# Reading a minibinder's interface with a C-deglycosylation enzyme

On the beta subunit of a C-deglycosylation enzyme from Bacillota, an 81-residue minibinder covers a largely hydrophobic helix and neighbouring loops that carry tyrosines, leucines and positively charged side chains.

Target sequence: MLEKDLIQARGFKNTVSEDGTVTGFQVRVRLVYYRGIWLSQIRPGSVFVDGEEYKPDQIKWKFGNKVYSVDELSQTGDIMWNLLEPATLFVVKPGGLSMGYHDVKVDYLFSSSYMPPVIDTLISETTTGDHKRKLLLVE

Starting binder sequence: HIEELKKRHAEYERELIELDKAMGGFGDPYKLLEKYSKKTVAAVILAMPSAQAFKEAKSEEEMELLLDNMEYNLEIIRAAQ

This is the structural model for those sequences.
Amino acid sequence: MLEKDLIQARGFKNTVSEDGTVTGFQVRVRLVYYRGIWLSQIRPGSVFVDGEEYKPDQIKWKFGNKVYSVDELSQTGDIMWNLLEPATLFVVKPGGLSMGYHDVKVDYLFSSSYMPPVIDTLISETTTGDHKRKLLLVE
Amino acid sequence: HIEELKKRHAEYERELIELDKAMGGFGDPYKLLEKYSKKTVAAVILAMPSAQAFKEAKSEEEMELLLDNMEYNLEIIRAAQ
Repeated sequence: MLEKDLIQARGFKNTVSEDGTVTGFQVRVRLVYYRGIWLSQIRPGSVFVDGEEYKPDQIKWKFGNKVYSVDELSQTGDIMWNLLEPATLFVVKPGGLSMGYHDVKVDYLFSSSYMPPVIDTLISETTTGDHKRKLLLVE
Repeated sequence: HIEELKKRHAEYERELIELDKAMGGFGDPYKLLEKYSKKTVAAVILAMPSAQAFKEAKSEEEMELLLDNMEYNLEIIRAAQ
């Protein structure tokens, strides 16, 4: 069930490779919009955990069964991010995060494909300011 | 439960109509920017399309999500009054 919050508490966890190595962490986000957007409309930003910045090149986006880099997102105009399907963001951090509470902020914007440039800029600027949540890491 | 969602939707649409009048019309975002913040103008731009998308929603979950989006935008607009 999708949570009302932009940042989802469900799915916040460390990522473990097949050999048991903790390679980073993941967090899930929903699209706050009135319709779906194409992946190329995404304008990736940083993830912050307890004030520490993880830049877009440290982050990959998962939709369905496929994982995308920032460059791959920008070149993908035929896959839609729908309102009811959260994205999973994989953040590279050897050793992952400690167990317990973390303050998480996720910055992303998106392009409004039908809007004039000045309006598109206004929507993009509005979506960044309130994307934060305190989350509990238990695995 | 659908009837409560439709009631909320109707109340939000009515409020948007009243805010439209109070704010001098939603049709010109450049004019609104003269008096209101970028955040407020963006909320105005998103509110009516969200209200329209509710009418086309295919599930109760989608209806609830669209109402939550409308409420978020309305809270921003209300705070600017």

All structures and effects here come from computational prediction rather than measurement.

Binder helices 2 and 3 lie against target V118, I119 and L122, and helix 3 also reaches target Y33 and Y34. Helix 4 meets those tyrosines too, along with target K4, R30, L83 and L84. Each step changes the binder and is compared with the parent, the best design so far.

## Step 1: K38P + L65V

In helix 3, K38 rests on target L122; in helix 4, L65 touches target R30, L83 and L84. Does this variant weaken or strengthen the association?

Prediction: It does neither, and the parent stays. P38 still meets target L122, while V65 keeps only target L84. The changes could be individually neutral or could cancel.

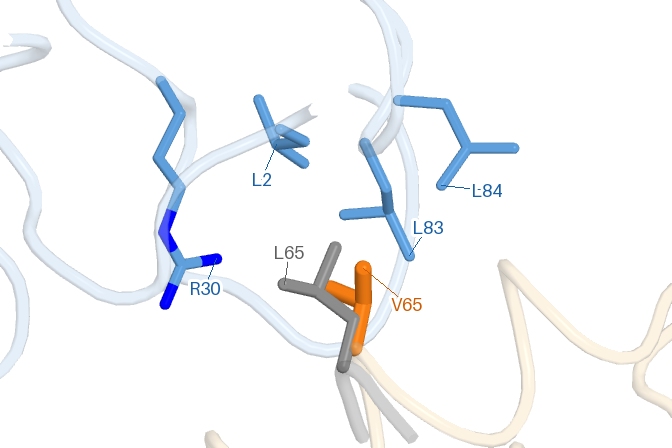
L65V, with the old side chain gray, the new one orange, and target L2, R30, L83 and L84 blue. In every panel, a dashed line is a polar contact in that particular model; a bond that most other predictions lack is treated as absent in the text.

## Step 2: L65V

Would you expect L65V alone, shortening the leucine that touches target R30, L83 and L84, to help the binder engage?

Prediction: Yes, it should help, and this variant becomes the parent. V65 touches only target L84, while binder N69 gains contact with target V32. The smaller side chain may let helix 4 settle better, a benefit that K38P apparently offsets in step 1.

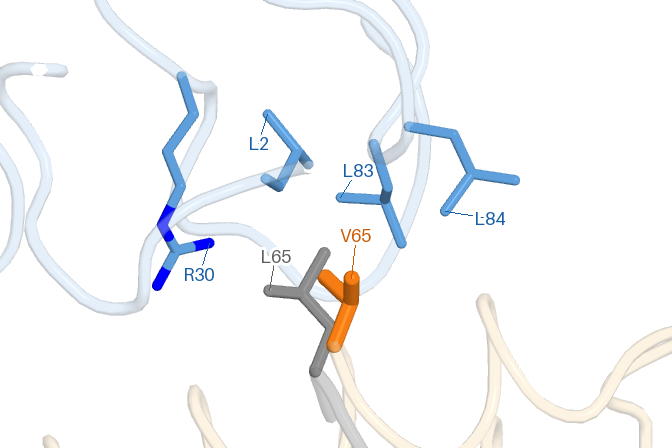
L65V beside target L2, R30, L83 and L84.

## Step 3: K39Q + N69D

K39 makes a backbone hydrogen bond with target T126. N69 touches target V32 and hydrogen-bonds to target R30 and the Y33 backbone. Judge this variant: does binding drop?

Prediction: No, it holds steady, so the parent stays. Q39 has no lasting contact, D69 forms a salt bridge with target R30, and binder E71 loses its bridge to target K4. Gains and losses may balance.

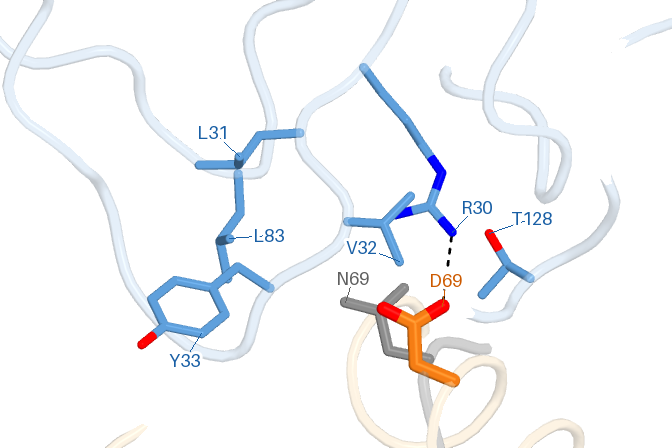
N69D among target R30, V32 and Y33.

## Step 4: I45E

I45, in helix 3, lies against target I119 and I123. If we swap in glutamate, does the binder hold on any differently?

Prediction: Not really, and the change is set aside. E45 still touches target I119, probably through its carbon stem, suggesting that isoleucine is not essential here.

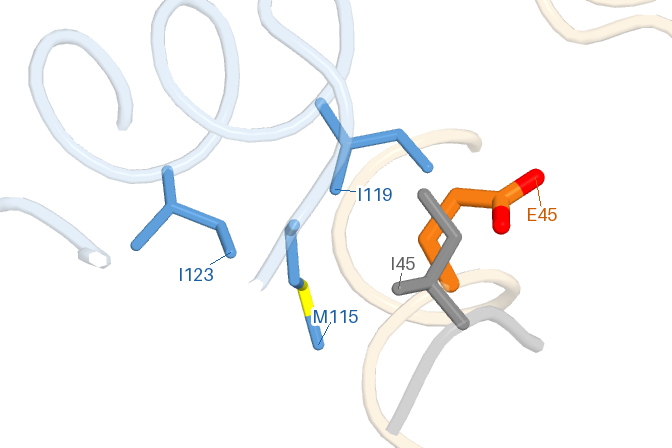
I45E near target M115, I119 and I123.

## Step 5: K38I + L46A

K38 contacts target L122, and L46 nestles among target Y33, I123 and T126. What's the likely effect of changing both?

Prediction: Likely a loss in binding; neither is kept. I38 reaches target L122, I123 and T126, but A46 only grazes target Y34, and binder L33 leaves target L122. Alanine may leave a hollow, though either change could be responsible.

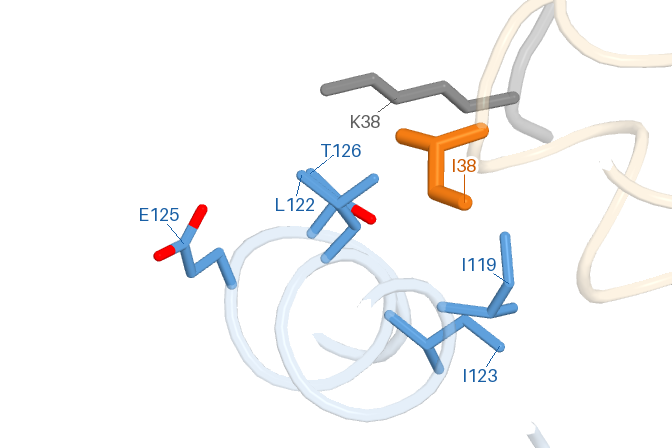
K38I with target L122, I123 and T126.

## Step 6: L46F + D68R

L46 sits against target Y33, I123 and T126, and D68 against target K4. Any binding penalty from this pair?

Prediction: Yes, a penalty, so the parent stays. F46 trades target T126 for T127, R68 hydrogen-bonds to the backbone of target L2, and binder E75 pairs with target K4. The rigid ring may fit poorly, or arginine may be unwelcome near that lysine.

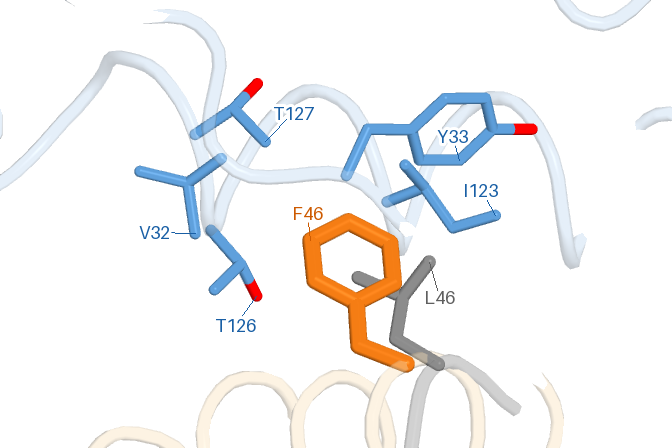
L46F beside target Y33, I123, T126 and T127.

## Step 7: L33W

L33, in helix 2, leans on target L122. Does tryptophan here weaken or strengthen the association?

Prediction: It does neither and is not kept. W33 spans target I119 and L122, and binder K39 and A53 gain contacts. However, binder I45 loses target I119 and binder E71 loses its salt bridge, so the ring seems mainly to redistribute contacts.

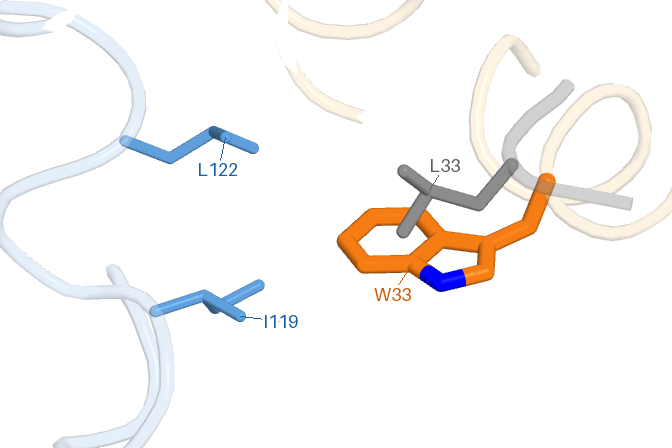
L33W with target I119 and L122.

## Step 8: L33R + K39Y

L33 touches target L122, and K39 has its backbone hydrogen bond with target T126. Would you expect this pair to help the binder engage?

Prediction: No, it should hinder engagement, and the parent stays. R33 finds no stable partner, while Y39 lies on target T127. Losing a hydrophobic contact, the hydrogen bond or both could explain the cost.

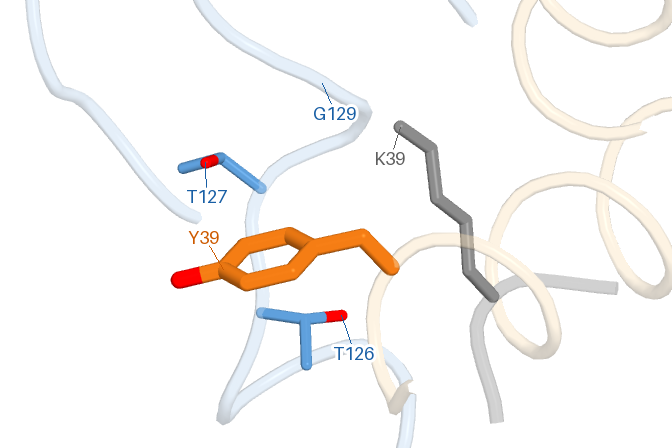
K39Y near target T126, T127 and G129.

## Step 9: P29Y + N73H

In the parent, P29 only brushes target I119, and N73 only brushes target T126. Judge this variant: does binding drop?

Prediction: No, it holds steady, and neither change is kept. Y29 rests more fully on target I119, while H73 grazes target V32. Both positions may be too peripheral to matter much.

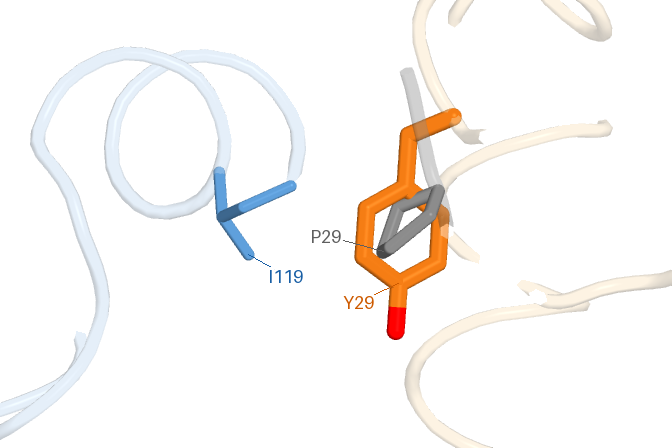
P29Y next to target I119.

## Step 10: K38L

K38 lies along target L122. If we swap in leucine, does the binder hold on any differently?

Prediction: Yes, its hold weakens, so lysine stays. L38 still meets target L122, and binder Y72 gains contacts, but binder L33, I45 and N69 lose their packing against target L122, I119 and V32, respectively. A branched, uncharged side chain may shift how the binder sits.

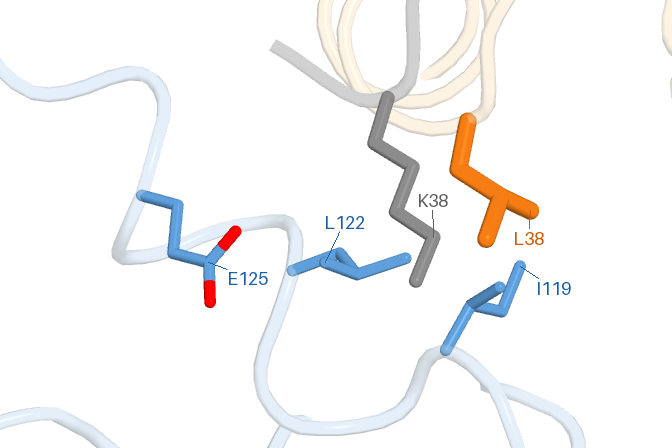
K38L beside target I119, L122 and E125.

## Step 11: E61I + L66F

In helix 4, E61 contacts target L84, and L66 contacts target Y34 and L83. What's the likely effect of this pair?

Prediction: Likely a large loss in binding; the parent stays. F66 keeps both partners, but I61 hardly reaches target L84. Binder V65 loses target L84, binder N69 its hydrogen bond to target R30, and binder L33 its contact with target L122. The ring may wedge helix 4 away, though its effect is not isolated.

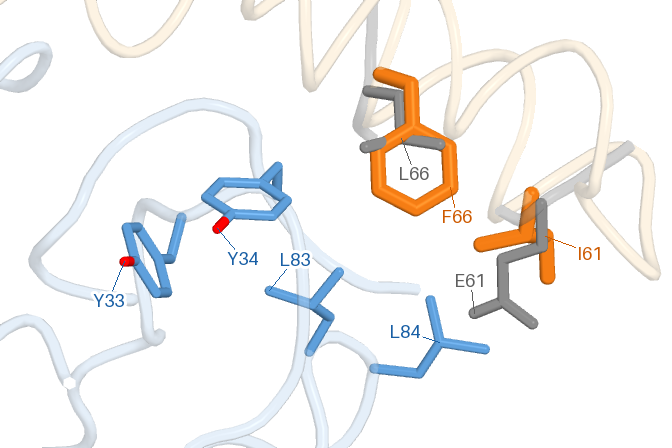
L66F and E61I with target Y33, Y34, L83 and L84.

## Step 12: S50F + N69K

S50 skims target Y34, while N69 touches target V32 and hydrogen-bonds to target R30 and Y33. Any binding penalty from replacing them?

Prediction: None, and no bonus either, so the parent stays. F50 covers target Y33 and Y34, and K69 meets target V32 and T127. Binder D68 replaces E71 in the salt bridge to target K4. Aromatic packing may compensate for the lost hydrogen bonds, or those bonds may contribute little.

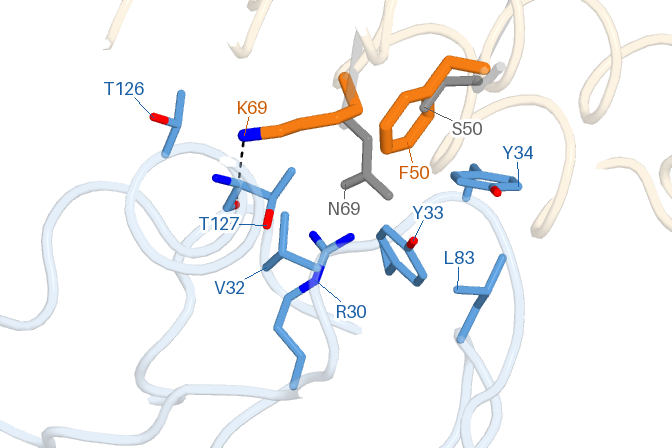
N69K and S50F among target R30, V32, Y33, Y34 and T127.

## Step 13: V65N + I76L

V65 rests on target L84, and I76 just reaches target T126. Does this variant weaken or strengthen the association?

Prediction: It weakens it and is set aside. N65 keeps target L84 and hydrogen-bonds to target R30, but L76 has no lasting contact and binder L66 loses target L83. One hydrogen bond may not repay the cost of placing a polar amide beside leucines, although I76L could also contribute.

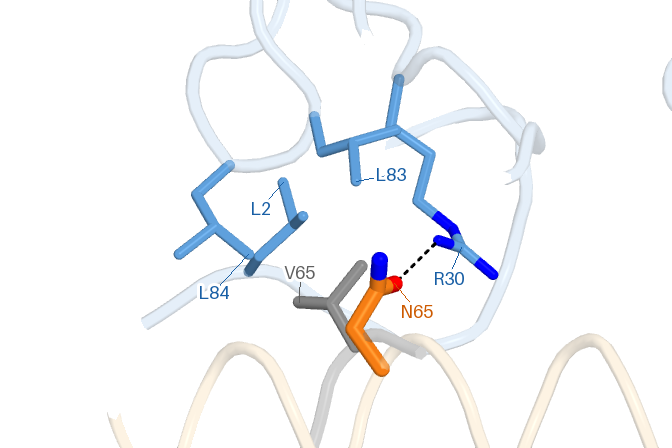
V65N near target R30, L83 and L84.

## Step 14: K38I

K38 has target L122 as its partner. Would you expect K38I on its own to help the binder engage?

Prediction: No, it should hinder engagement, and the parent stays. I38 touches target L122 and E125. Proline, leucine and isoleucine all appear less suitable than lysine, perhaps because they lack its flexibility or its positive charge near target E125, though no salt bridge is seen there.

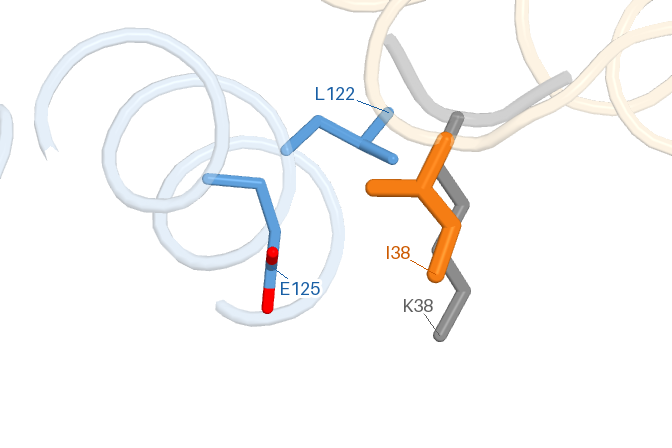
K38I with target L122 and E125.

## Step 15: D68A

D68 lies against target K4. Judge the alanine variant: does binding drop?

Prediction: No, it holds steady, and the parent is retained. A68 still touches target K4, so a negative charge at this position seems dispensable.

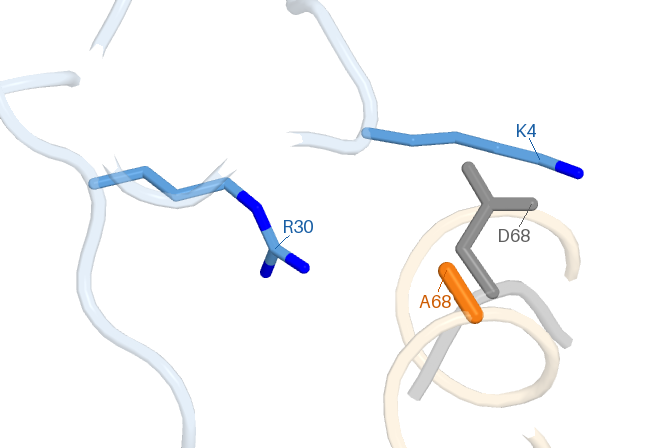
D68A beside target K4 and R30.

## Step 16: P49Y

P49, in helix 3, sits on target Y34. If we swap in tyrosine, does the binder hold on any differently?

Prediction: Not really, so the parent stays. Y49 touches target Y34 and M115, while binder I45 loses target I123. One contact may simply substitute for another.

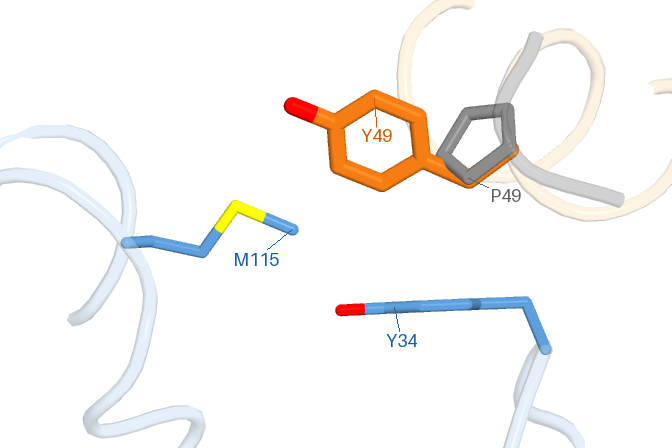
P49Y with target Y34 and M115.

## Step 17: E61L + L66E

E61 meets target L84, and L66 lies against target Y34 and L83. What's the likely effect of exchanging these two side chains?

Prediction: Likely a loss in binding; neither change is kept. L61 retains target L84, but E66 keeps only target Y34. A carboxylate probably suits this hydrophobic spot poorly, though, as in step 11, removing E61 may also matter.

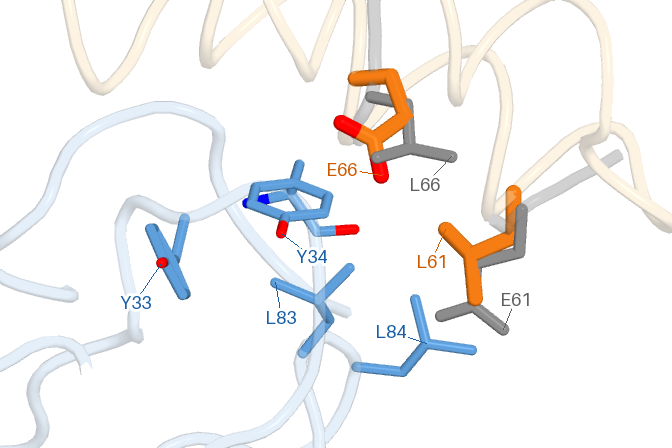
L66E and E61L near target Y33, Y34, L83 and L84.

## Step 18: P49M + Y72D

P49 touches target Y34, and Y72, in helix 4, hydrogen-bonds to the backbone of target T126. Any binding penalty from this pair?

Prediction: None; it's a bonus, and both changes join L65V in the parent. M49 stays on target Y34, D72 has no persistent contact, and binder N69 loses target V32. These contacts do not explain the gain, and neither change can be credited alone.

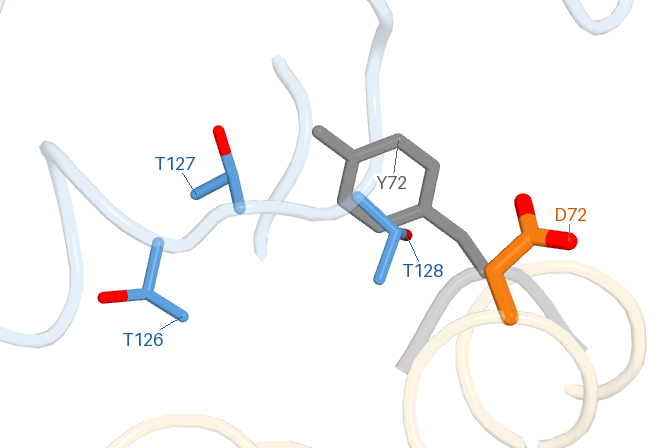
Y72D beside target T126, T127 and T128.

## Step 19: M48F + N69L

M48, in helix 3, makes no lasting target contact, while N69 hydrogen-bonds to the backbone of target Y33. Does this variant weaken or strengthen the association?

Prediction: It strengthens it, and both changes are kept. L69 lies against target Y33 and Y34, F48 stays clear of the target, and binder L66 loses target L83. Leucine may suit the aromatic rings, while phenylalanine could help within the binder; their contributions are not separated.

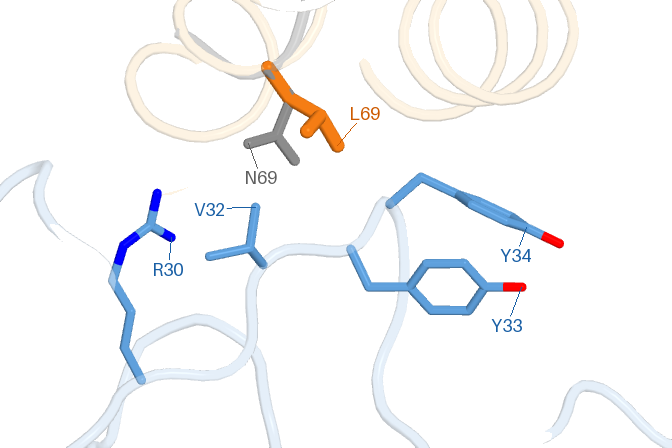
N69L among target R30, V32, Y33 and Y34.

## The best design

The step 19 variant, M48F + P49M + L65V + N69L + Y72D, is the best overall. It is predicted to bind far better than the start, with a confidently modelled interface. In this complex, binder D72 forms a salt bridge with target K4.

Final binder sequence: HIEELKKRHAEYERELIELDKAMGGFGDPYKLLEKYSKKTVAAVILAFMSAQAFKEAKSEEEMEVLLDLMEDNLEIIRAAQ

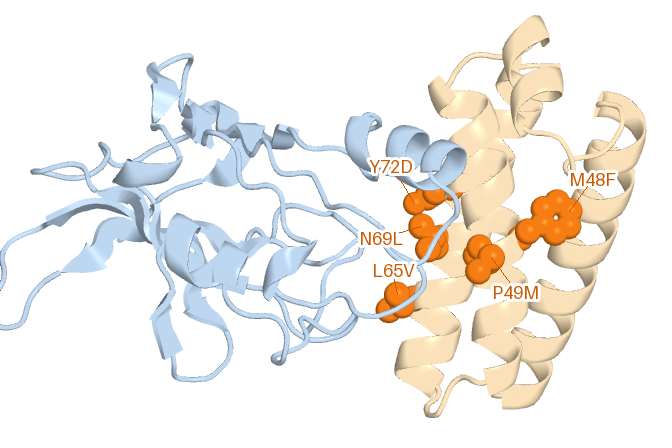
The final complex, with the target pale blue, the binder pale orange and side chains that differ from the start as orange spheres.

## What this target wants from a binder

The predictions favor nonpolar, aliphatic side chains around the target's two tyrosines: binder L46 on target Y33, binder M49, A53 and L66 on target Y34, and binder L69 on both. To one side, binder Y30, K38 and A42 cover target V118, L122 and T126, with lysine preferred at 38. To the other, binder E61 meets target L84, and valine is favored over leucine at binder position 65. Acidic side chains face target K4, although alanine serves as well at binder position 68.

The predictions argue against leucine or isoleucine at binder position 38. Less certainly, because the changes come in pairs, they disfavor shrinking or enlarging L46, replacing E61 and L66 together, and putting arginine at 33 or asparagine at 65. Extra bulk at 29 or 33 brings no evident benefit, so the models seem to reward a side chain's fit more than its added contacts.